Nanobody replacements at the surface of a Sphingomonas transcriptional regulator

The surface covered by this nanobody was formed mainly by three helices of its target, an FMN-binding negative transcriptional regulator from Sphingomonas, together with neighboring strands and loops. Exposed alanines lay among larger nonpolar, polar and charged side chains.

Target sequence: MHPNPAFRWIDDPALRAFISNASFAIIAIVVEGRVMTAQAPLVFDAEGNPAFHLARANPVVPHLDGGPVLATILGEHGYISPDWYGTADQVPTWNYRLVEIEGVARRLDEAGLIDQLDRLSATQEALLAPKTAWTREKMAPARFGAMTRAITGFAIEAATIRGTAKLGQNKSAAEAAGAIAGLRALGRHALAAEMETAR

Starting nanobody: QVQLQESGGGLVQPGGSLRLSCTASESGDIIASMGWYRQISGKERELVARINLIYSSIDYSDSVKGRFTITRDNTKNTVYLQMNSLKRGDTAVYYCNAIIFRNYQNENIWGQGTQVTVSS

Predicted starting complex, target first:
Amino acid sequence: MHPNPAFRWIDDPALRAFISNASFAIIAIVVEGRVMTAQAPLVFDAEGNPAFHLARANPVVPHLDGGPVLATILGEHGYISPDWYGTADQVPTWNYRLVEIEGVARRLDEAGLIDQLDRLSATQEALLAPKTAWTREKMAPARFGAMTRAITGFAIEAATIRGTAKLGQNKSAAEAAGAIAGLRALGRHALAAEMETAR
Amino acid sequence: QVQLQESGGGLVQPGGSLRLSCTASESGDIIASMGWYRQISGKERELVARINLIYSSIDYSDSVKGRFTITRDNTKNTVYLQMNSLKRGDTAVYYCNAIIFRNYQNENIWGQGTQVTVSS
Repeated sequence: MHPNPAFRWIDDPALRAFISNASFAIIAIVVEGRVMTAQAPLVFDAEGNPAFHLARANPVVPHLDGGPVLATILGEHGYISPDWYGTADQVPTWNYRLVEIEGVARRLDEAGLIDQLDRLSATQEALLAPKTAWTREKMAPARFGAMTRAITGFAIEAATIRGTAKLGQNKSAAEAAGAIAGLRALGRHALAAEMETAR
Repeated sequence: QVQLQESGGGLVQPGGSLRLSCTASESGDIIASMGWYRQISGKERELVARINLIYSSIDYSDSVKGRFTITRDNTKNTVYLQMNSLKRGDTAVYYCNAIIFRNYQNENIWGQGTQVTVSS
């Protein structure tokens, strides 16, 4: 996490909404001194634990259950030229949003895996309104069964959720406006909007 | 539960302008997205404009790009749709939509709709 308190993102409901909607995580574990990673979308289960699934053949799968895990979700990010601030003695930097999730992985049983799949699709399909949401009822039962046998699910229990929102909050209004204008001139509207919202 | 209060519809001549407003009630729920959809008579409901508050992105349908602008007032949980250069084909019921994050899930909330009529 970034050490500057000005960039600490501590609004827990907002962090959880970000996880559920941005969702795609890099999941890291340590096995015999070596860092291993997997990539998967996260969604919360009914108890509020982040949950994911991986292909059963993924090399991290045999090592996850009962072990510590770190999941990271990177949001908008980009380079900020010091020239955009309009003041002297500025330095180049990157602005970004990021969430870290640290806890202990627990392997899900079949019901837990099915719940994770249903929650993930429901969460993502809600973003596609007004389209009628896809549900697994559109899958043949045999195909669904084959899919669930090829994957394994995990929950991250006892999770600590931490966020960083480094969006120029430490700059004056004029300095931030200059950087926002620089980003918009390059077509980086999403990061510019995040800087505006953070003020 | 979040409720949406819409206003600003009405009758306007072609080439005219209207501004729609939608306010989400306070509930403690996080709003992930707010936007406007419309239903032209005899057609399915379609996207007009949307602000994703998680990714900080804005989407417009091709049919309104350059004519309509969506903006947000964070302090009031309100989005506005400025509709300029209105055409007869813009006649529809316009619905405010919000996606809220509640009980660890996304939920779609819809307004009651407001009629916009473009007629000479």

All structures and outcomes were computed, with each effect judged by comparing predicted interfaces rather than by measurement. Residues are numbered sequentially along each chain, not by an antibody scheme. Each mutant was made from, and compared with, the best design so far, called the baseline.

The CDR3 replacement N108D was predicted to impair binding severely. Binder N108 had formed a hydrogen bond with the backbone of target A126, whereas the mutant could not be placed reliably. Aspartate resembles asparagine in shape but is charged and normally cannot donate a hydrogen bond, so it may have been a poor partner for a backbone carbonyl.

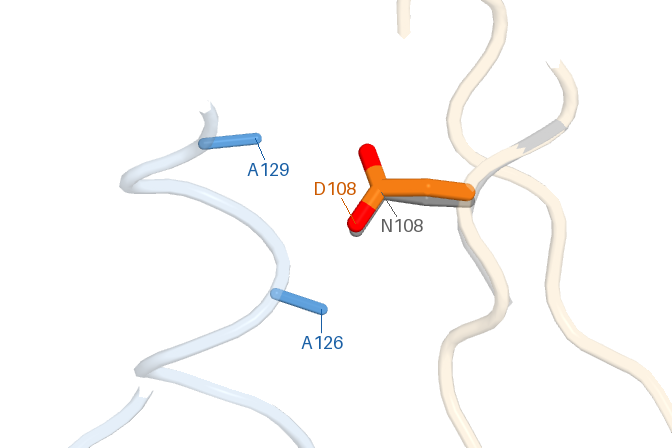
N108D is overlaid on the earlier pose near target A126 and A129, with the old side chain gray, the new one orange and target residues blue. Here and below, any dashes link polar atoms that lie close in one sampled model; some don't hold up in repeat predictions, and the text doesn't count them.

F101S+N106Q, both in CDR3, was predicted to impair binding greatly. The binder's F101 ring had rested against target R16, A17, S20 and F44, while its N106 hydrogen-bonded to target N21 and the backbone of T123. No dependable pose emerged. Serine removed a broad nonpolar surface and glutamine moved an amide outward, and either could have been responsible.

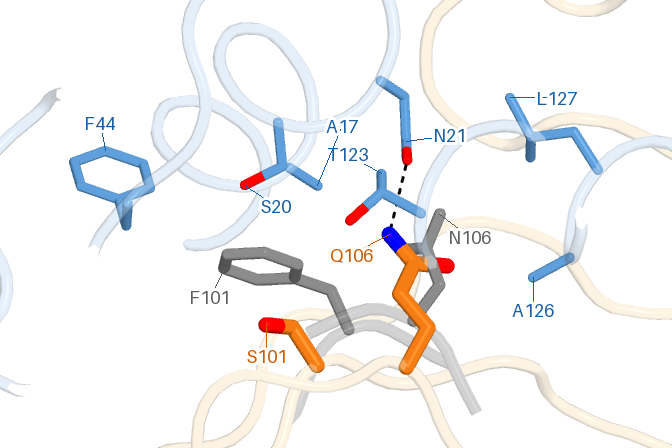
F101S+N106Q is shown with target A17, S20, N21, F44 and T123.

For I54K+F101V, the prediction was a large impairment of binding. Binder I54, in CDR2, had nestled against target A17, F18 and N21, its backbone hydrogen-bonded to target R97. The mutant's position was uncertain. Lysine may have brought an unwelcome charge into that largely nonpolar site, but the loss of the binder's F101 ring confounded the test.

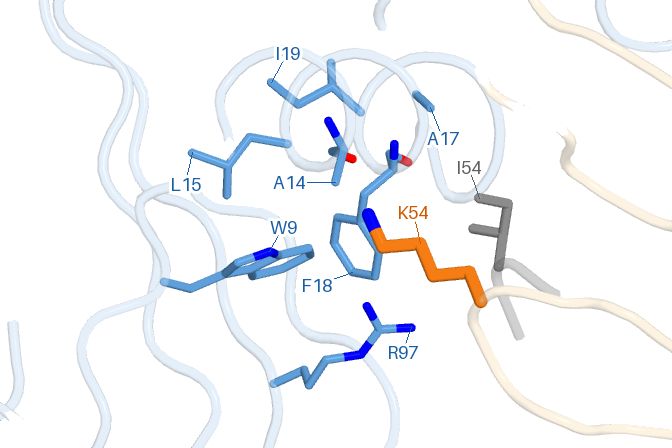
I54K is overlaid on the earlier pose near target A17, F18 and R97.

Y104R alone was predicted to impair binding sharply, leaving no credible pose. This CDR3 tyrosine had lain against target R16, F44 and G48. Although target D45 and E47 offered negative charges nearby, the result suggested that the site suited an aromatic ring better than a flexible, positive side chain.

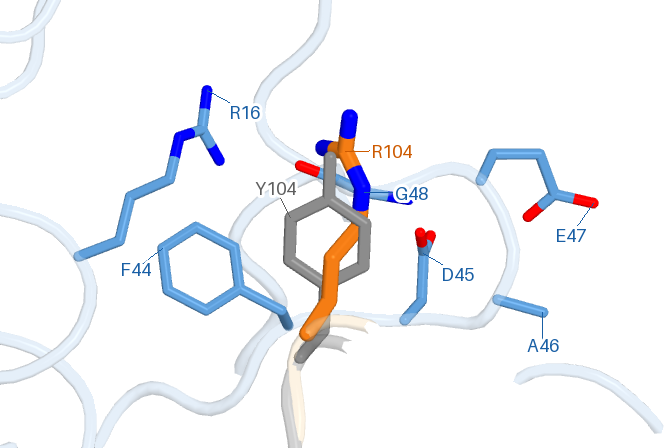
Y104R is shown with target R16, F44, D45, E47 and G48.

A32S+F101A was also predicted to impair binding substantially. Binder A32, in CDR1, had only grazed target N21, while alanine at binder position 101 removed the whole ring from beside target F44. The ring seemed the likelier cause, though a paired change with no reliable structure could not establish this.

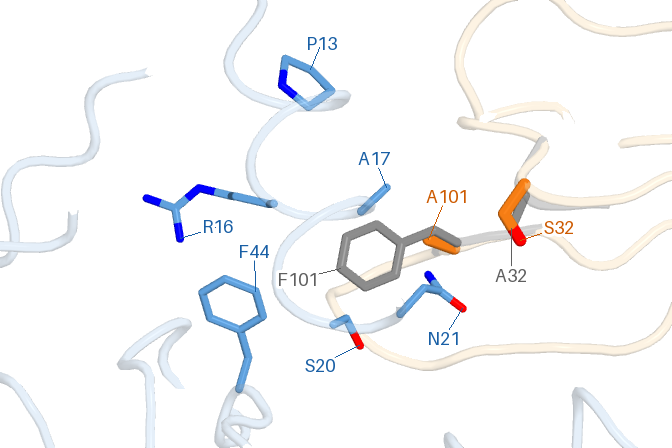
A32S+F101A is overlaid on the earlier pose near target R16, A17, S20, N21 and F44.

With Y55N+F101Q, predicted binding was heavily impaired. Binder Y55, in CDR2, had leaned on target N21 and A22 and hydrogen-bonded to their backbone. Both replacements exchanged an aromatic ring for a smaller polar amide, and the complex was too uncertain to show what either new residue touched.

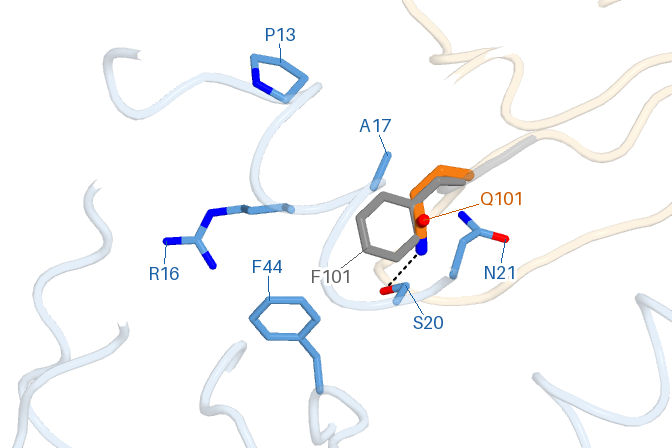
F101Q is shown with target R16, A17, S20 and F44.

Y55A was predicted to leave binding essentially unchanged. The alanine gave up the tyrosine's hydrogen bonding and merely brushed target N21, E76, A190 and E194. Binder I54 lost contact with target A17, but binder S56 reached target A190 and binder Q105 gained a hydrogen bond to target T123. These adjustments may have offset the losses, making the tyrosine dispensable despite its contacts. The starting design remained the baseline.

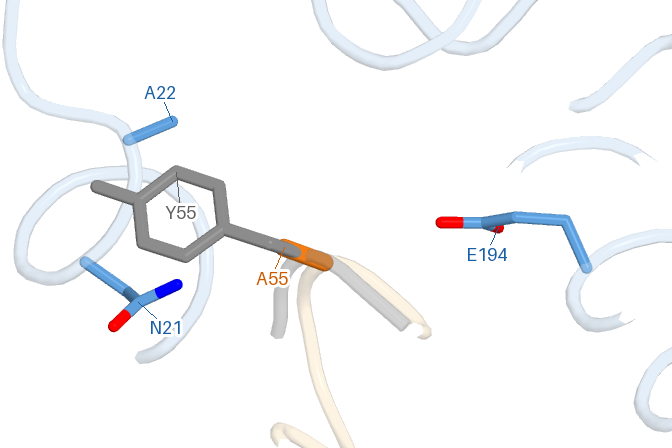
Y55A is shown with target N21, A22 and E194.

S56T+I99P was predicted to cause a major impairment of binding, with no trustworthy pose. Binder S56 had sat against target A193 and E194, and binder I99, in CDR3, against target L127. Proline restricts the backbone and removes its amide hydrogen, so it may have distorted CDR3, although crowding by threonine could not be excluded.

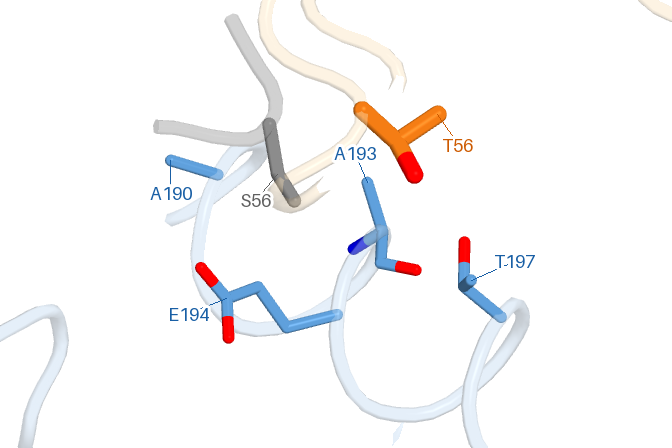
S56T is overlaid on the earlier pose near target A190, A193, E194 and T197.

In the mutant I99V+Y104K, binding was predicted to be greatly impaired. Valine shortened the side chain facing target L127, and lysine replaced the ring beside target R16 and F44. The new contacts could not be assigned, but the result echoed Y104R and cast suspicion on the lysine.

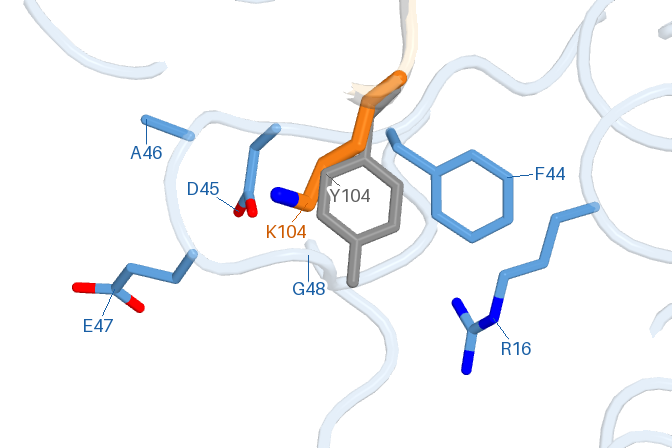
Y104K is shown with target R16, F44, E47 and G48.

F101D+Q105K was predicted to impair binding severely and yielded no settled arrangement. Aspartate put a small charged group where the ring had covered target A17 and F44. Binder Q105 had only skimmed target R119, which might repel a lysine. The two effects could not be separated.

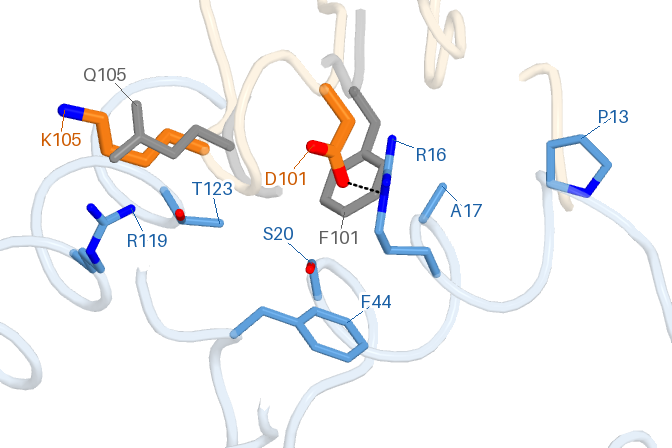
F101D+Q105K is shown with target R16, A17, F44, R119 and T123.

Y55F+Y104K was predicted to impair binding. Binder F55 lay against target F18, N21 and A22 without the former hydrogen bonding, while binder K104 kept only target G48, losing R16 and F44. Elsewhere, binder I30 lost target A14, and binder I54 and N106 lost their respective packing and hydrogen bond with target N21. Since alanine had been tolerated at binder position 55, the lysine was the more plausible cause.

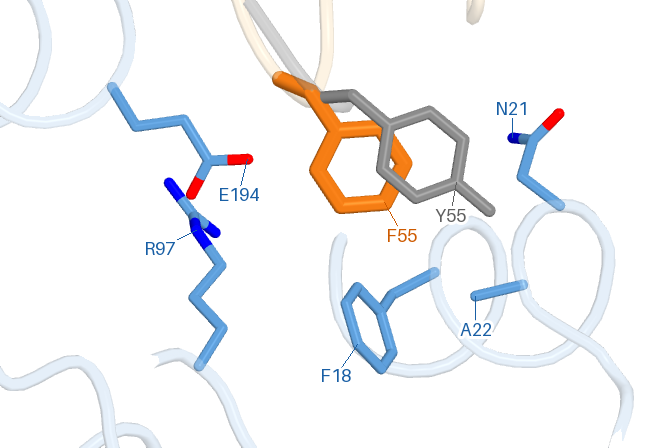
Y55F is shown with target F18, N21, A22, R97 and E194, the old binder being overlaid on the new pose.

On its own, F101Q was predicted to impair binding. The glutamine still touched target A17 and made hydrogen bonds to its backbone and to target S20. However, it no longer covered target R16 or F44, and binder I30 lost target A14. New hydrogen bonds apparently could not make up for the ring's broad contact. The penalty was smaller than for Y55N+F101Q, implying that Y55N had added to that loss.

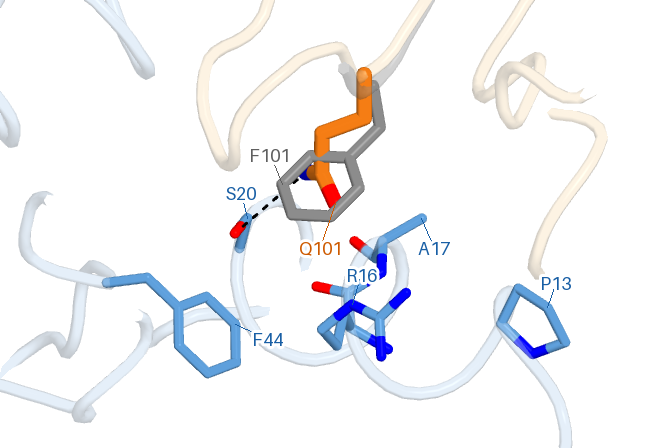
F101Q is shown with target P13, R16, A17, S20 and F44.

Y55V+Q105I was predicted to improve binding. Binder V55 settled against target F18 in place of the tyrosine's contacts with N21 and A22. Binder position 105 traded a glancing contact with target R119 for one with T123, and binder I30 lost target A14. A compact nonpolar group may have suited the target's F18 ring, but neither replacement was tested alone. Both were carried into the new baseline.

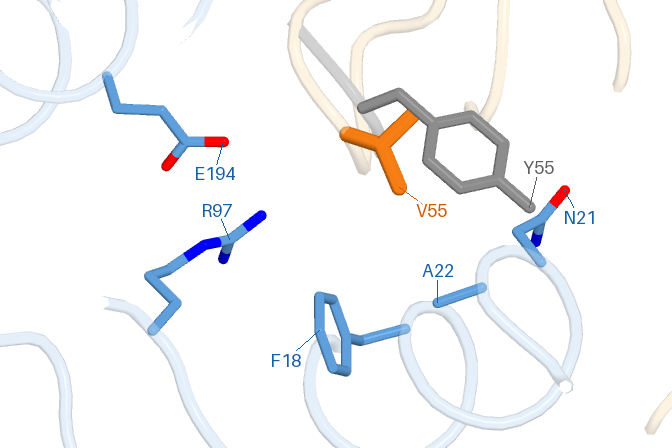
Y55V is shown with target F18, N21, A22, R97 and E194.

For I99V+N106Y, the prediction was improved binding. Binder N106 had touched target T123 and hydrogen-bonded to its backbone and to N21. The tyrosine spread across target S20, N21, T123 and L127 and hydrogen-bonded to the backbone of A17 and N21, bridging two helices. Binder V99 made only faint contact with target A126 and L127, and binder R50 lost a hydrogen bond to the backbone of target L127. The tyrosine's reach offered the likeliest explanation, although it was not isolated. Both replacements joined the baseline.

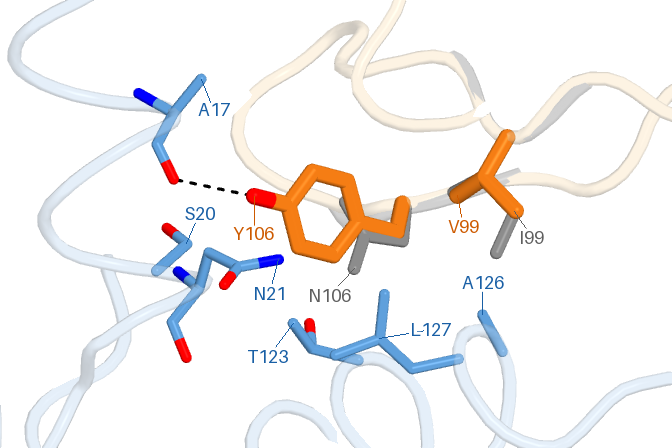
I99V+N106Y is shown with target A17, S20, N21, T123, A126 and L127.

S56D+Y106L was predicted to impair binding. Leucine preserved the tyrosine's packing but could not supply its hydrogen bonding. Binder D56 lay against target T197 instead of A193 and E194, perhaps repelled by the glutamate. Binder V55 gained contact with target F18, R97 and E194, but binder I54 lost target N21 and its hydrogen bond to R97, and binder Y104 lost target R16. Either replacement could have unsettled the interface.

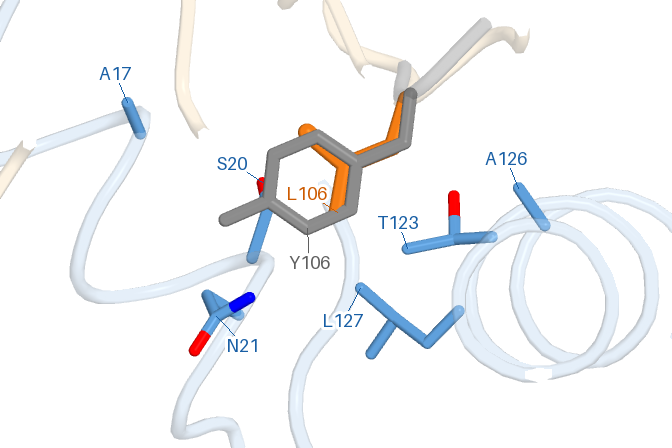
Y106L is shown with target A17, S20, N21, T123 and L127.

E107Y had no appreciable predicted effect on binding. This CDR3 glutamate had made no persistent contact, and the tyrosine scarcely reached target A126. A larger ring presumably offered little at a position so peripheral to the interface, and it was not retained.

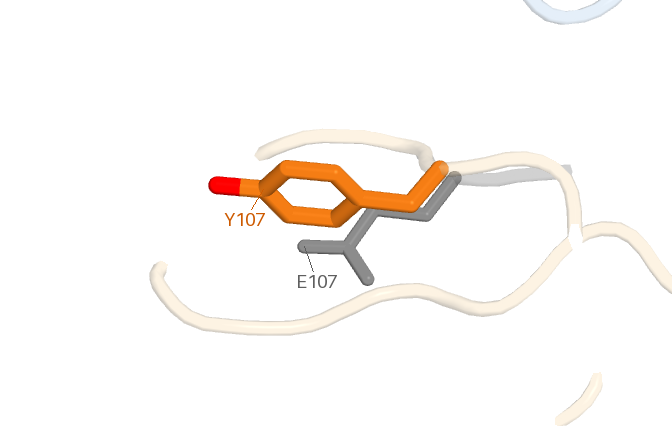
E107Y is shown with no target residue close enough to be drawn.

F101N+Y106H was predicted to impair binding drastically. Asparagine removed the ring beside target F44, while histidine lacked the length and hydroxyl of the tyrosine that had reached the backbone of target A17 and N21. With no reliable pose and both sites altered, the loss could not be apportioned.

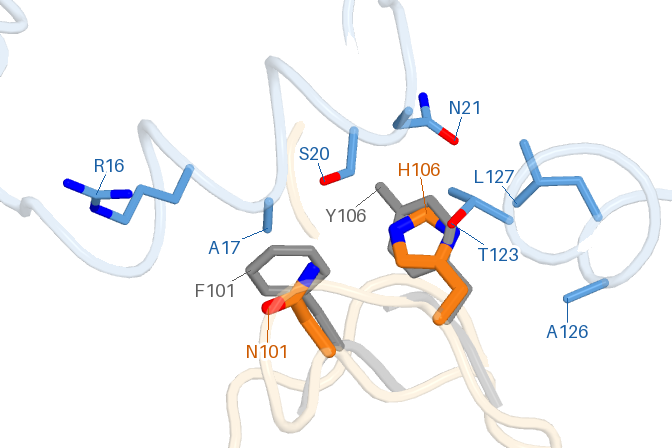
F101N+Y106H is shown with target R16, A17, S20, N21, T123 and L127.

The CDR1 replacement S33N was predicted to improve binding. The serine had made no lasting contact, the asparagine lightly touched target L127, and binder Y104 gained contact with target E47. These small changes did not clearly explain the gain. The replacement was kept.

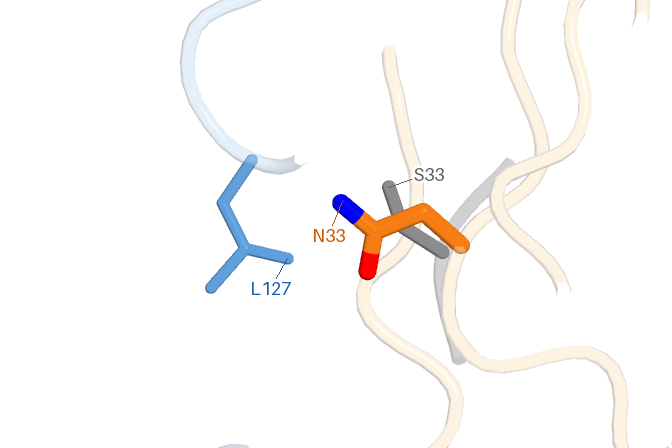
S33N is shown with target L127.

The best design overall thus carried S33N+Y55V+I99V+Q105I+N106Y. It was predicted to bind far better than the starting nanobody, and its interface was modelled with confidence.

Final nanobody: QVQLQESGGGLVQPGGSLRLSCTASESGDIIANMGWYRQISGKERELVARINLIVSSIDYSDSVKGRFTITRDNTKNTVYLQMNSLKRGDTAVYYCNAVIFRNYIYENIWGQGTQVTVSS

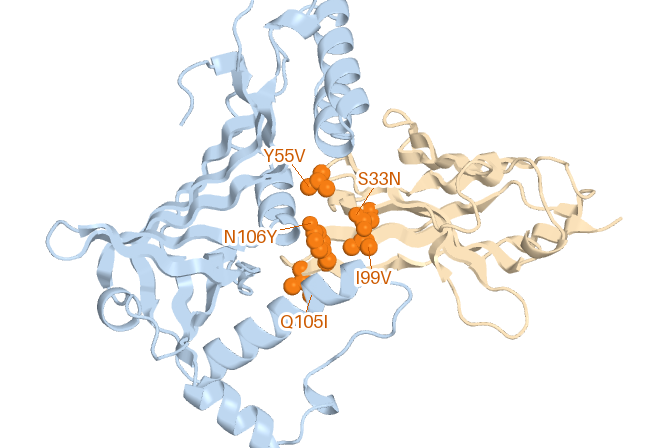
The whole final complex is shown with the target pale blue, the binder pale orange and side chains differing from the start as orange spheres.

The predictions favored an interface built around CDR3. Binder position 101 called for phenylalanine against target R16, A17, S20 and F44, and position 104 for tyrosine between target R16, F44 and the A46 to G48 segment. Position 108 favored a neutral amide at the backbone of target A126. Tyrosine at binder position 106, combining packing with hydrogen bonding across two helices, was also favored, though on evidence from paired replacements.

Around this core, the final model placed binder I54 against target A17, F18 and N21, and binder S56 against target A193 and E194 with a hydrogen bond to T197. Binder N103 and I105 met target R119, binder I30 met target P13, and the untested framework residues Y37, R45 and W110 covered the target's A129 and P130. Small nonpolar side chains were acceptable at binder positions 55 and 99, and asparagine was preferred to serine at 33. Above all, the predictions argued against smaller or polar residues at binder position 101, positive residues at 104 and aspartate at 108. They also suggested, less firmly, avoiding lysine at 54, asparagine at 55 and proline at 99.